The target was the bacterial imidazole glycerol phosphate synthase subunit HisH.

Target sequence: MLALVDIQSGNLHSVENALRAAAGTDIVVTADPELISRADRIVLPGVGAFGACAANLRAIDGLEGALRQRVLSEGAPFLGICVGMQLLADHGDELGYHRGLGWFGGSVRRLDPSGTDAKVPHMGWNDVRPHGDHPLIPAGEAYFLHSFAYEGEAVIAETEHAGPVTAAIGRDNIVGVQFHPEKSQRYGLDLLARFLKWRP

Starting nanobody, numbered sequentially along the chain: QVQLVESGGGLVQAGGSLRLSCAASGSTFSIIVMGWYRQAPGKQREVVATSFDPGFTYYADSVKGRFTISRDNDKNTVDLQMNNLKPEDTADYYCRAFVELTGGPDETYWGQGTQVTVSS

Predicted structure:
């Protein structure tokens, strides 16, 4: 059973459809901590403001604890998408200071295009440039839409938008992507298919 | 300002044990997260173990079952008990703290590092 975590934010229908198109089966859209604690794999999508997503997650009693236990302690494969990746950080600065989950040491700060022609938000197709041979994240192009970016540890891929920008983070059974695999056509579907078969 | 001071590194034979300690001191602060990282020559710095809020810990897969992290909020310390050490554990070990400063933003601090060498 794959748990697609519903924090009342993100493109849940689009992510679910992309997972099914990548040959995903037994997908449950849920925020129930008991279902999370039994999931074989977990996908956390999120869009919008960092603080709103963090608050929505924390408003569900037992959800953060179930995610910590299932992913960090028990090693279930985890994919965070866009704000779902950003929430893994120590904090985010969008519309004030908001604490994240703290799984990855780092912060989410607004993109700074100063001295360049780049615009904020970073919107559209851009390169994914991996640092190594991570099984989920090969080189390619993906769709980005974000005004804030992660800076910190465990960066496994970057893109270029007024300087280097984190495209993916990863450690052990955990991967986060700043781009939207559900909107990245073949590259995104192949990533989701690899995730569905991933045995970290 | 906060300073982190590591101690306990050294040379040990494979199968042996070491205990690392890290003490945080300085300006008025509250510790949110403390943890241990390591960096072997030619590799990126990687997390070894993290102590979140009371009672919850994370371990990298490579050290699960061999290493134990413990945190003392009264002393602002975090220790790493390393058992059954392997040559692959040879690295510089760094303490990291994510803290809330009184009157300031939350910040990350790193120690200077302590060397652990595991001989075969």
């Amino acid at each position: 059973m794959l748990a697609l975590v519903d924090i009342q934010s993100g493109n849940l229908h689009s992510v679910e459809n992309a997972l099914r198109a990548a040959a995903g089966t037994d997908i449950v859209v849920t925020a129930d901590p008991e279902l999370i604690s039994r999931a074989d794999r977990i996908v956390l999508p999120g869009v919008g403001a960092f603080g709103a997503c963090a608050a929505n997650l924390r408003a569900i009693d037992g959800l953060e604890g179930a995610l910590r236990q299932r992913v960090l302690s028990e090693g279930a494969p985890f994919l965070g998408i866009c704000v779902g990746m950003q929430l893994l950080a120590d904090h985010g600065d969008e519309l004030g200071y908001h604490r994240g989950l703290g799984w990855f040491g780092g912060s989410v700060r607004r993109l700074d295009p100063s001295g360049t022609d780049a615009k904020v938000p970073h919107m559209g197709w851009n390169d994914v440039r991996p640092h190594g041979d991570h099984p989920l994240i090969p080189a390619g192009e993906a769709y980005f839409l974000h005004s804030f970016a992660y800076e910190g540890e465990a960066v496994i891929a970057e893109t270029e938008h007024a300087g280097p920008v984190t495209a993916a983070i990863g450690r052990d059974n955990i991967v986060g992507v700043q781009f939207h695999p559900e909107k990245s056509q073949r590259y995104g579907l192949d990533l989701l298919a690899r995730f569905l078969k991933w045995r970290p | 300002q906060v300073q982190l001071v590591e101690s306990g590194g050294g040379l040990v034979q494979a199968g042996g044990s070491l205990r690392l300690s890290c003490a945080a001191s300085g300006s008025t602060f509250s510790i949110i997260v403390m943890g241990w990282y390591r960096q072997a020559p030619g590799k990126q710095r990687e997390v070894v173990a993290t102590s979140f809020d009371p009672g919850f810990t994370y371990y990298a897969d490579s050290v699960k079952g061999r290493f134990t992290i413990s945190r003392d909020n009264d002393k602002n310390t975090v220790d790493l008990q390393m058992n059954n050490l392997k040559p692959e554990d040879t690295a510089d070990y760094y303490c990291r703290a994510f803290v809330e400063l009184t009157g300031g933003p939350d910040e990350t601090y790193w120690g200077q590092g302590t060397q652990v060498t595991v001989s075969s």

Every verdict on binding came from a prediction, as did every structure, and nothing was measured.

## Step 1: Positions 52 and 102

The starting nanobody, the first parent, received p.Phe52Trp and p.Thr102Ser. Its Phe52, in CDR2, rested against target Leu72, Gly102 and Trp103, while its Thr102, in CDR3, had no stable contact.

The calculation strongly disfavored the pair, and the parent was kept. No reliable complex emerged. The larger indole may have been hard to accommodate in this background, though neither swap was tested alone.

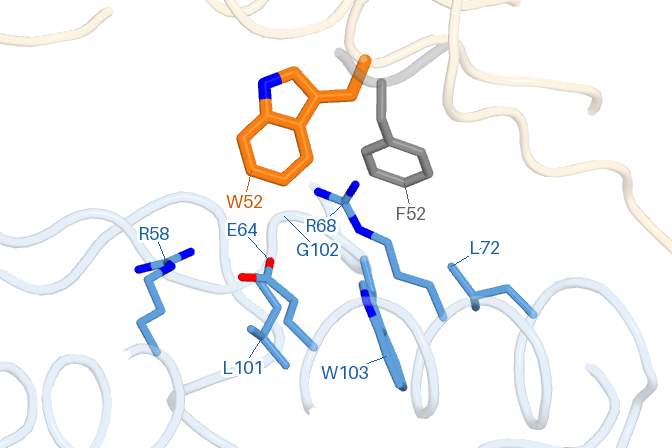
Binder p.Phe52Trp is overlaid on the parent's pose, with the old side chain gray, the new one orange and target residues, including Leu72, Gly102 and Trp103, blue. Throughout, dashed lines are the polar contacts of just the one model drawn; the description keeps to bonds found in a majority of the models.

## Step 2: Positions 32, 56 and 106

This step combined p.Ile32Asp, p.Phe56Asp and p.Asp106Met. Binder Ile32 had touched target Arg99, and binder Phe56 lay against target Arg68 and Leu72. Binder Asp106 hydrogen-bonded to target Tyr97 and formed a salt bridge with Arg99.

The swaps were predicted to impair binding severely and were dropped. The variant could not be placed with confidence. Putting a carboxylate beside a leucine while removing a salt bridge elsewhere plausibly weakened two patches at once.

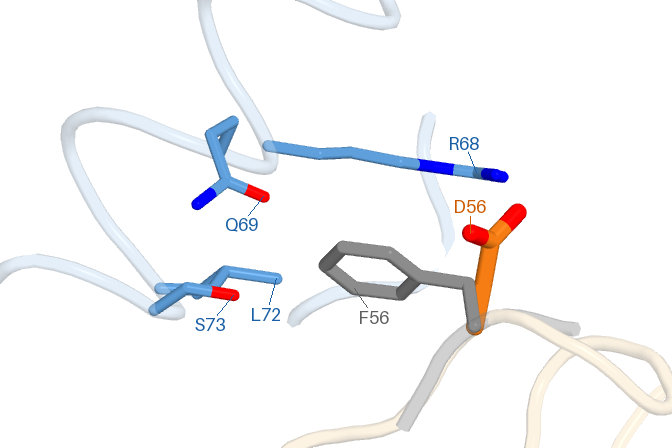
Binder p.Phe56Asp is overlaid on the parent's pose near target Arg68 and Leu72.

## Step 3: Positions 52 and 100

Here p.Phe52Trp was paired with p.Glu100Leu. The binder's Phe52 sat by target Leu72, Gly102 and Trp103, and its Glu100 formed a salt bridge with target Arg99.

This variant was heavily disfavored by the calculation, so the parent stood. Its binding geometry was uncertain. Leucine cannot pair with arginine's charge, which may have mattered, but the tryptophan could also have contributed.

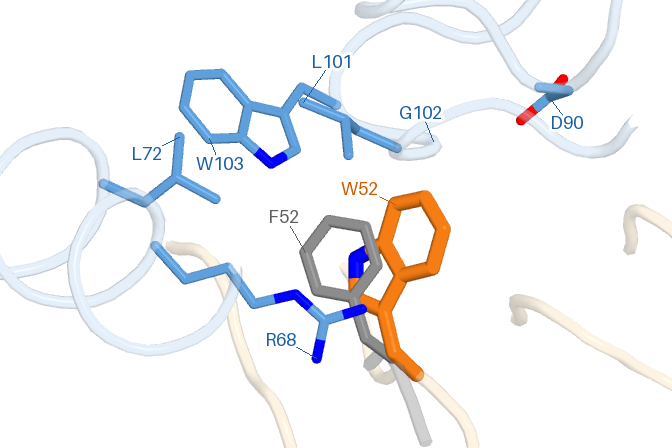
Binder p.Phe52Trp is superimposed on the parent beside target Leu72, Gly102 and Trp103.

## Step 4: Positions 32, 52 and 58

The swaps were p.Ile32Phe, p.Phe52Leu and p.Tyr58Gly. Binder Ile32 had met target Arg99, and binder Phe52 the patch around target Leu72. Binder Tyr58 leaned on target Leu72 and Arg171 and hydrogen-bonded to Arg171 and Asp172.

Predicted binding was greatly impaired, and none of the three was retained. There was no dependable pose. Glycine offers neither a ring nor a hydroxyl, and taking two aromatics out of CDR2 probably removed much of its contact surface.

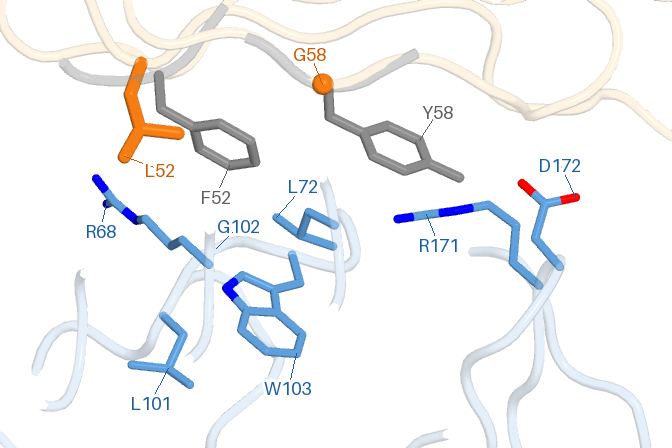
Binder p.Phe52Leu and p.Tyr58Gly are overlaid on the parent near target Leu72, Trp103, Arg171 and Asp172.

## Step 5: Positions 56 and 106

With p.Phe56Trp, the ring facing target Arg68 and Leu72 grew larger, while p.Asp106Thr replaced the partner of target Tyr97 and Arg99.

The calculation favored the parent by a wide margin, and it stayed. The variant's contacts were unresolved. Threonine can hydrogen-bond but has no charge, so a lost salt bridge was a possible cause, as was an ill-fitting indole.

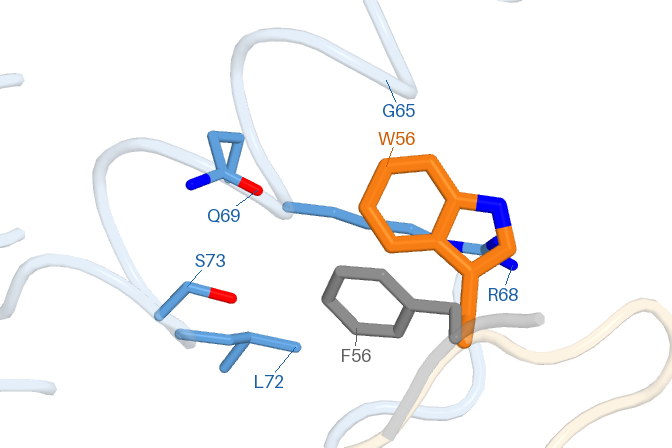
Binder p.Phe56Trp is set on the parent's pose beside target Arg68, Gln69 and Leu72.

## Step 6: Positions 52, 54 and 102

This step joined p.Phe52Trp to p.Pro54Asp and p.Thr102Pro. Of the old binder residues, only Phe52 had steady contacts, with target Leu72, Gly102 and Trp103.

The combination was predicted to improve binding greatly and became the parent. Binder Asp54 formed a salt bridge with target Arg68. Binder Trp52 lay against target Arg68, Gly102 and Trp103, no longer Leu72, and binder Pro102 made no lasting contact. Since the same tryptophan had appeared in two disfavored variants, the new charge pair was the likeliest explanation. Removing one proline and adding another could also have reshaped the loops, and no swap was isolated.

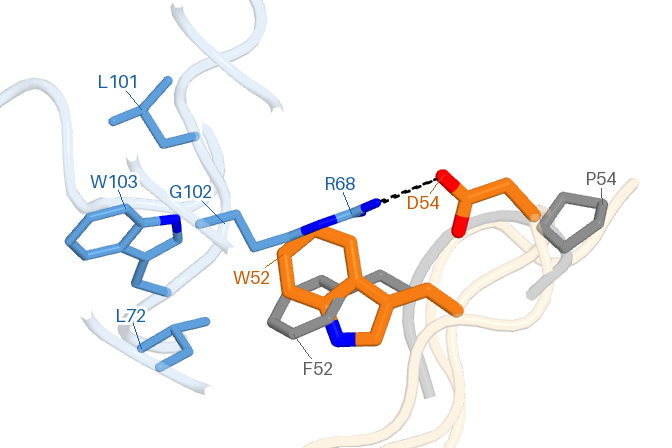
Binder p.Phe52Trp and p.Pro54Asp are shown with target Arg68, Gly102 and Trp103.

## Step 7: Positions 54 and 58

The new parent received p.Asp54Ser and p.Tyr58His. Its Asp54 had paired with target Arg68, and its Tyr58 had spanned target Leu72, Arg171 and Asp172.

Strongly disfavored by the calculation, both swaps were discarded. No trustworthy arrangement was found. Both replacements were polar, but serine lacks the charge, and histidine may have been too short to reach tyrosine's hydrogen-bond partners.

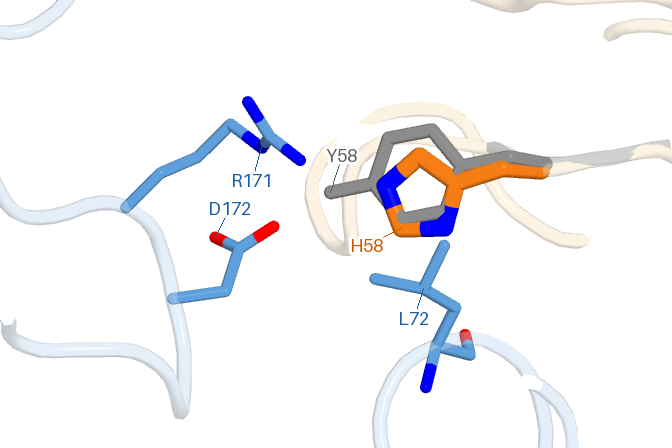
Binder p.Tyr58His is overlaid on the parent by target Leu72, Arg171 and Asp172.

## Step 8: Positions 56 and 57

Two CDR2 neighbors changed through p.Phe56Tyr and p.Thr57Ile. In this parent, Phe56 contacted target Arg68, Leu72 and Ser73, while binder Thr57 only grazed that serine.

The pair was predicted to impair binding sharply, leaving the parent in place. The model gave no firm pose. An added hydroxyl is costly to bury without a partner, which might explain the result, although the isoleucine could not be excluded.

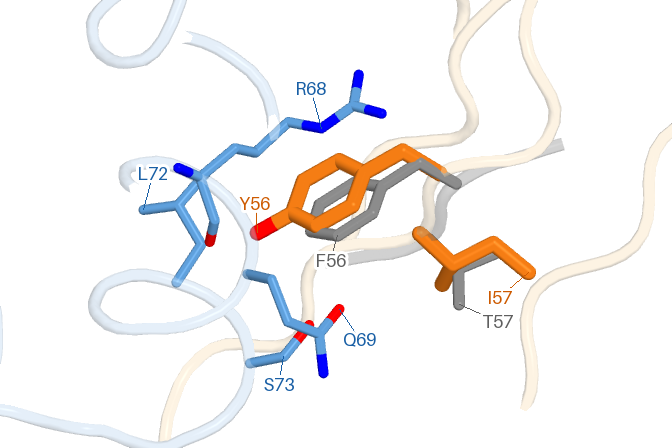
Binder p.Phe56Tyr and p.Thr57Ile are superimposed on the parent near target Arg68, Leu72 and Ser73.

## Step 9: Positions 58 and 100

Next, p.Tyr58His came with p.Glu100Ile. Binder Tyr58 engaged target Leu72, Arg171 and Asp172, whereas binder Glu100 by now only brushed target Arg99.

The calculation heavily disfavored the variant, and it was set aside. Its interface could not be defined. With the glutamate contributing so little contact, and the histidine shared with step 7, suspicion fell mainly on losing the tyrosine.

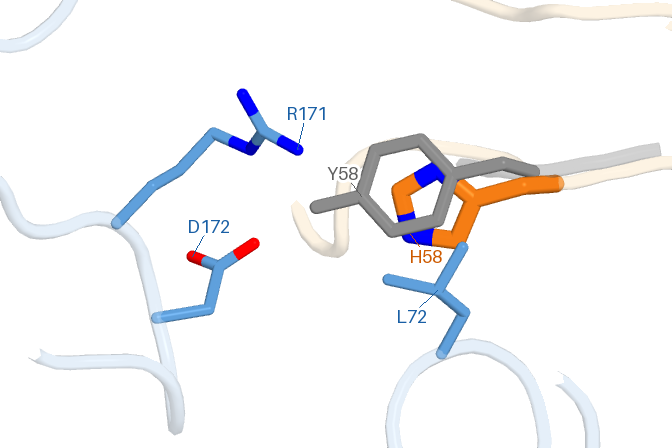
Binder p.Tyr58His appears with target Leu72, Arg171 and Asp172.

## Step 10: Exchanging residues 54 and 58

Together, p.Asp54Tyr and p.Tyr58Asp exchanged the acid facing target Arg68 with the ring facing target Leu72, Arg171 and Asp172.

A large impairment of binding was predicted, and the parent remained. No convincing complex was modelled. Although composition was unchanged, the exchange probably cost the salt bridge and brought a negative charge near target Asp172.

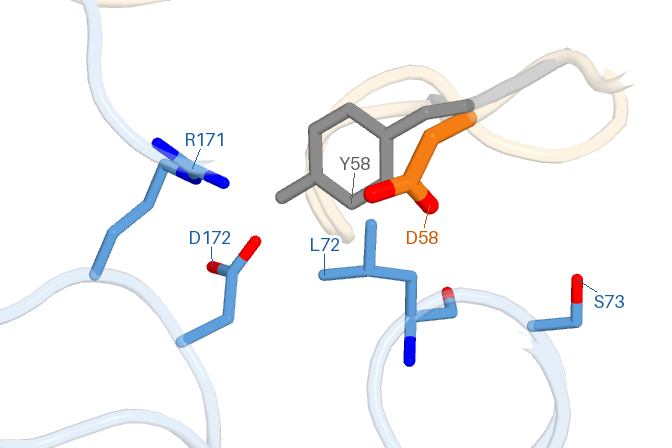
Binder p.Tyr58Asp is laid onto the parent's pose beside target Leu72, Arg171 and Asp172.

## Step 11: Revisiting 52, 54 and 102

The swaps were p.Trp52Phe, p.Asp54Leu and p.Pro102Ser. Binder Trp52 had touched target Arg68, Gly102 and Trp103, binder Asp54 had paired with that arginine, and binder Pro102 had no regular partner.

This set was strongly disfavored by the calculation and went no further. Its placement was unreliable. All three changes from step 6 were gone, and leucine, though similar to aspartate in shape, presumably could not make up for the missing charge.

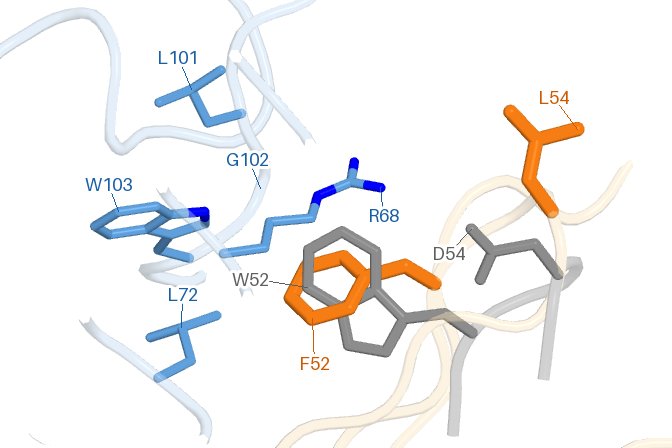
Binder p.Trp52Phe and p.Asp54Leu are drawn with target Arg68, Gly102 and Trp103.

## Step 12: Positions 30 and 57

This step brought together p.Ser30Arg and p.Thr57Ile. Binder Ser30, in CDR1, had no persistent contact, and binder Thr57 lightly touched target Ser73.

The pair was predicted to improve binding, a plain gain rather than a large one, and became the parent. Binder Ile57 still only grazed target Ser73, binder Arg30 sat near the like-charged target Arg99, and binder Trp52 lost its contact with target Trp103. These contacts did not explain the gain. The isoleucine's acceptance here did suggest that p.Phe56Tyr had been the problem in step 8.

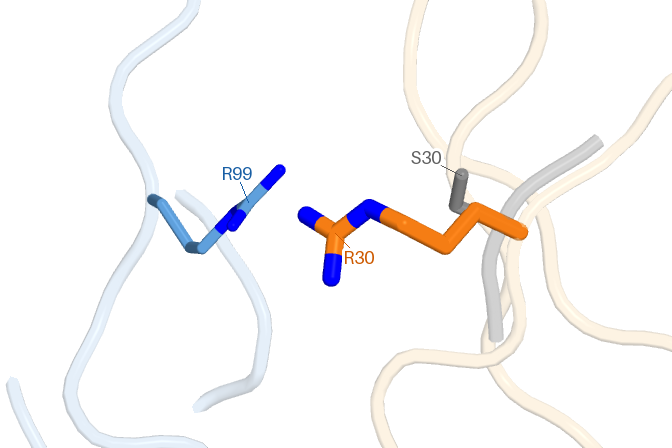
Binder p.Ser30Arg is shown beside target Arg99.

## Step 13: Positions 105 and 108

CDR3 received p.Pro105Gly and p.Thr108Ser. The binder's Pro105 had rested on target Tyr97, and its Thr108 had marginal contact with target Asp90.

The calculation disfavored these swaps by a large margin, so neither was kept. The pose was uncertain. Glycine may have both removed a packing surface and loosened the loop that presented binder Asp106.

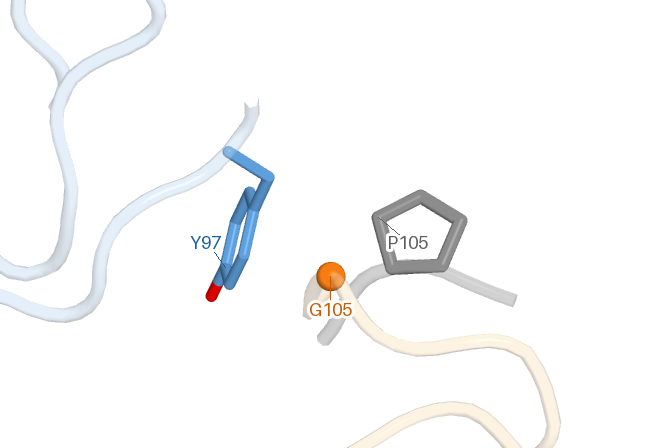
Binder p.Pro105Gly is overlaid on the parent next to target Tyr97.

## Step 14: Positions 52, 54 and 57

Here p.Trp52Phe accompanied p.Asp54Met and p.Ile57Thr. Binder Trp52 had met target Arg68 and Gly102, binder Asp54 had bridged to the same arginine, and binder Ile57 had skimmed target Ser73.

Binding was predicted to be severely impaired, and the parent was retained. New contacts could not be assigned. Methionine was the fourth uncharged replacement for Asp54 in a disfavored variant, consistent with a need for the acid, though other swaps always came along.

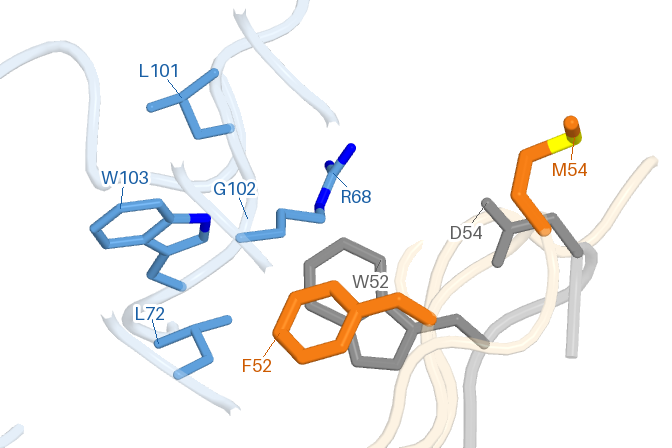
Binder p.Trp52Phe and p.Asp54Met appear with target Arg68, Leu72 and Gly102.

## Step 15: Revisiting 56 and 106

The swaps were p.Phe56Tyr, at the ring against target Arg68, Leu72 and Ser73, and p.Asp106Asn, at the acid engaging target Tyr97 and Arg99.

The calculation strongly disfavored the pair, and the parent held. No reliable pose was obtained. Asparagine keeps aspartate's shape without its charge, so a lost salt bridge, the tyrosine's hydroxyl or both may have been responsible.

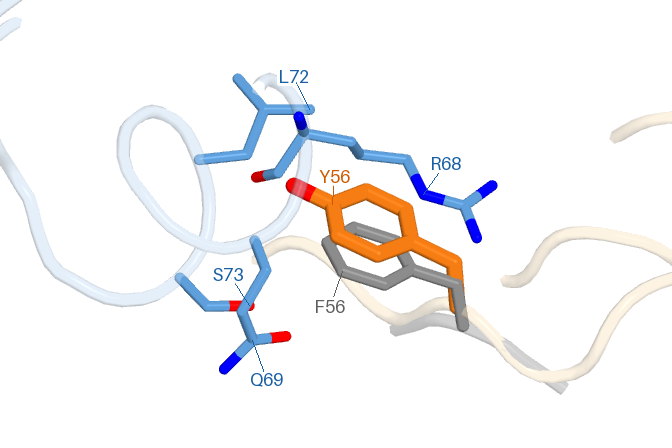
Binder p.Phe56Tyr is superimposed on the parent near target Arg68, Leu72 and Ser73.

## The resulting design

The best design came from step 12 and carried p.Ser30Arg, p.Phe52Trp, p.Pro54Asp, p.Thr57Ile and p.Thr102Pro. Together they were predicted to improve binding greatly over the start, with a confidently modelled interface.

Final sequence: QVQLVESGGGLVQAGGSLRLSCAASGSTFRIIVMGWYRQAPGKQREVVATSWDDGFIYYADSVKGRFTISRDNDKNTVDLQMNNLKPEDTADYYCRAFVELPGGPDETYWGQGTQVTVSS

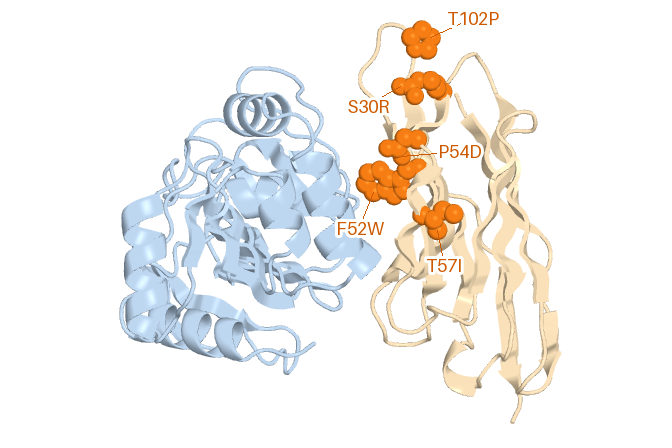
The whole final complex shows the target in pale blue, the binder in pale orange and the side chains that differ from the start as orange spheres.

## What the predictions favored

In the binder's CDR2, the predictions favored an acid at 54 facing target Arg68, with Trp52 alongside. They also favored Phe56 and Tyr58 around target Leu72, the tyrosine reaching on to target Arg171 and Asp172. In CDR3, they favored Pro105 against target Tyr97 and an acid at 106 for target Arg99. Because swaps always came in groups, each preference remained an inference, and binder Arg30, Ile57 and Pro102 had no clear structural rationale.

Other modelled contacts were never varied. Binder Arg96 and Phe98 met target Asp90, and framework Tyr37, Gln44, Val47 and Asp61 met target Glu153, Val155, Arg171 and Asp172, respectively.

The changes to avoid, by these predictions, were neutralizing binder Asp54 or Asp106, shortening Tyr58, putting glycine at 105, and making Phe56 larger or more polar. Even conservative swaps at the aromatic and acidic positions appeared in strongly disfavored variants.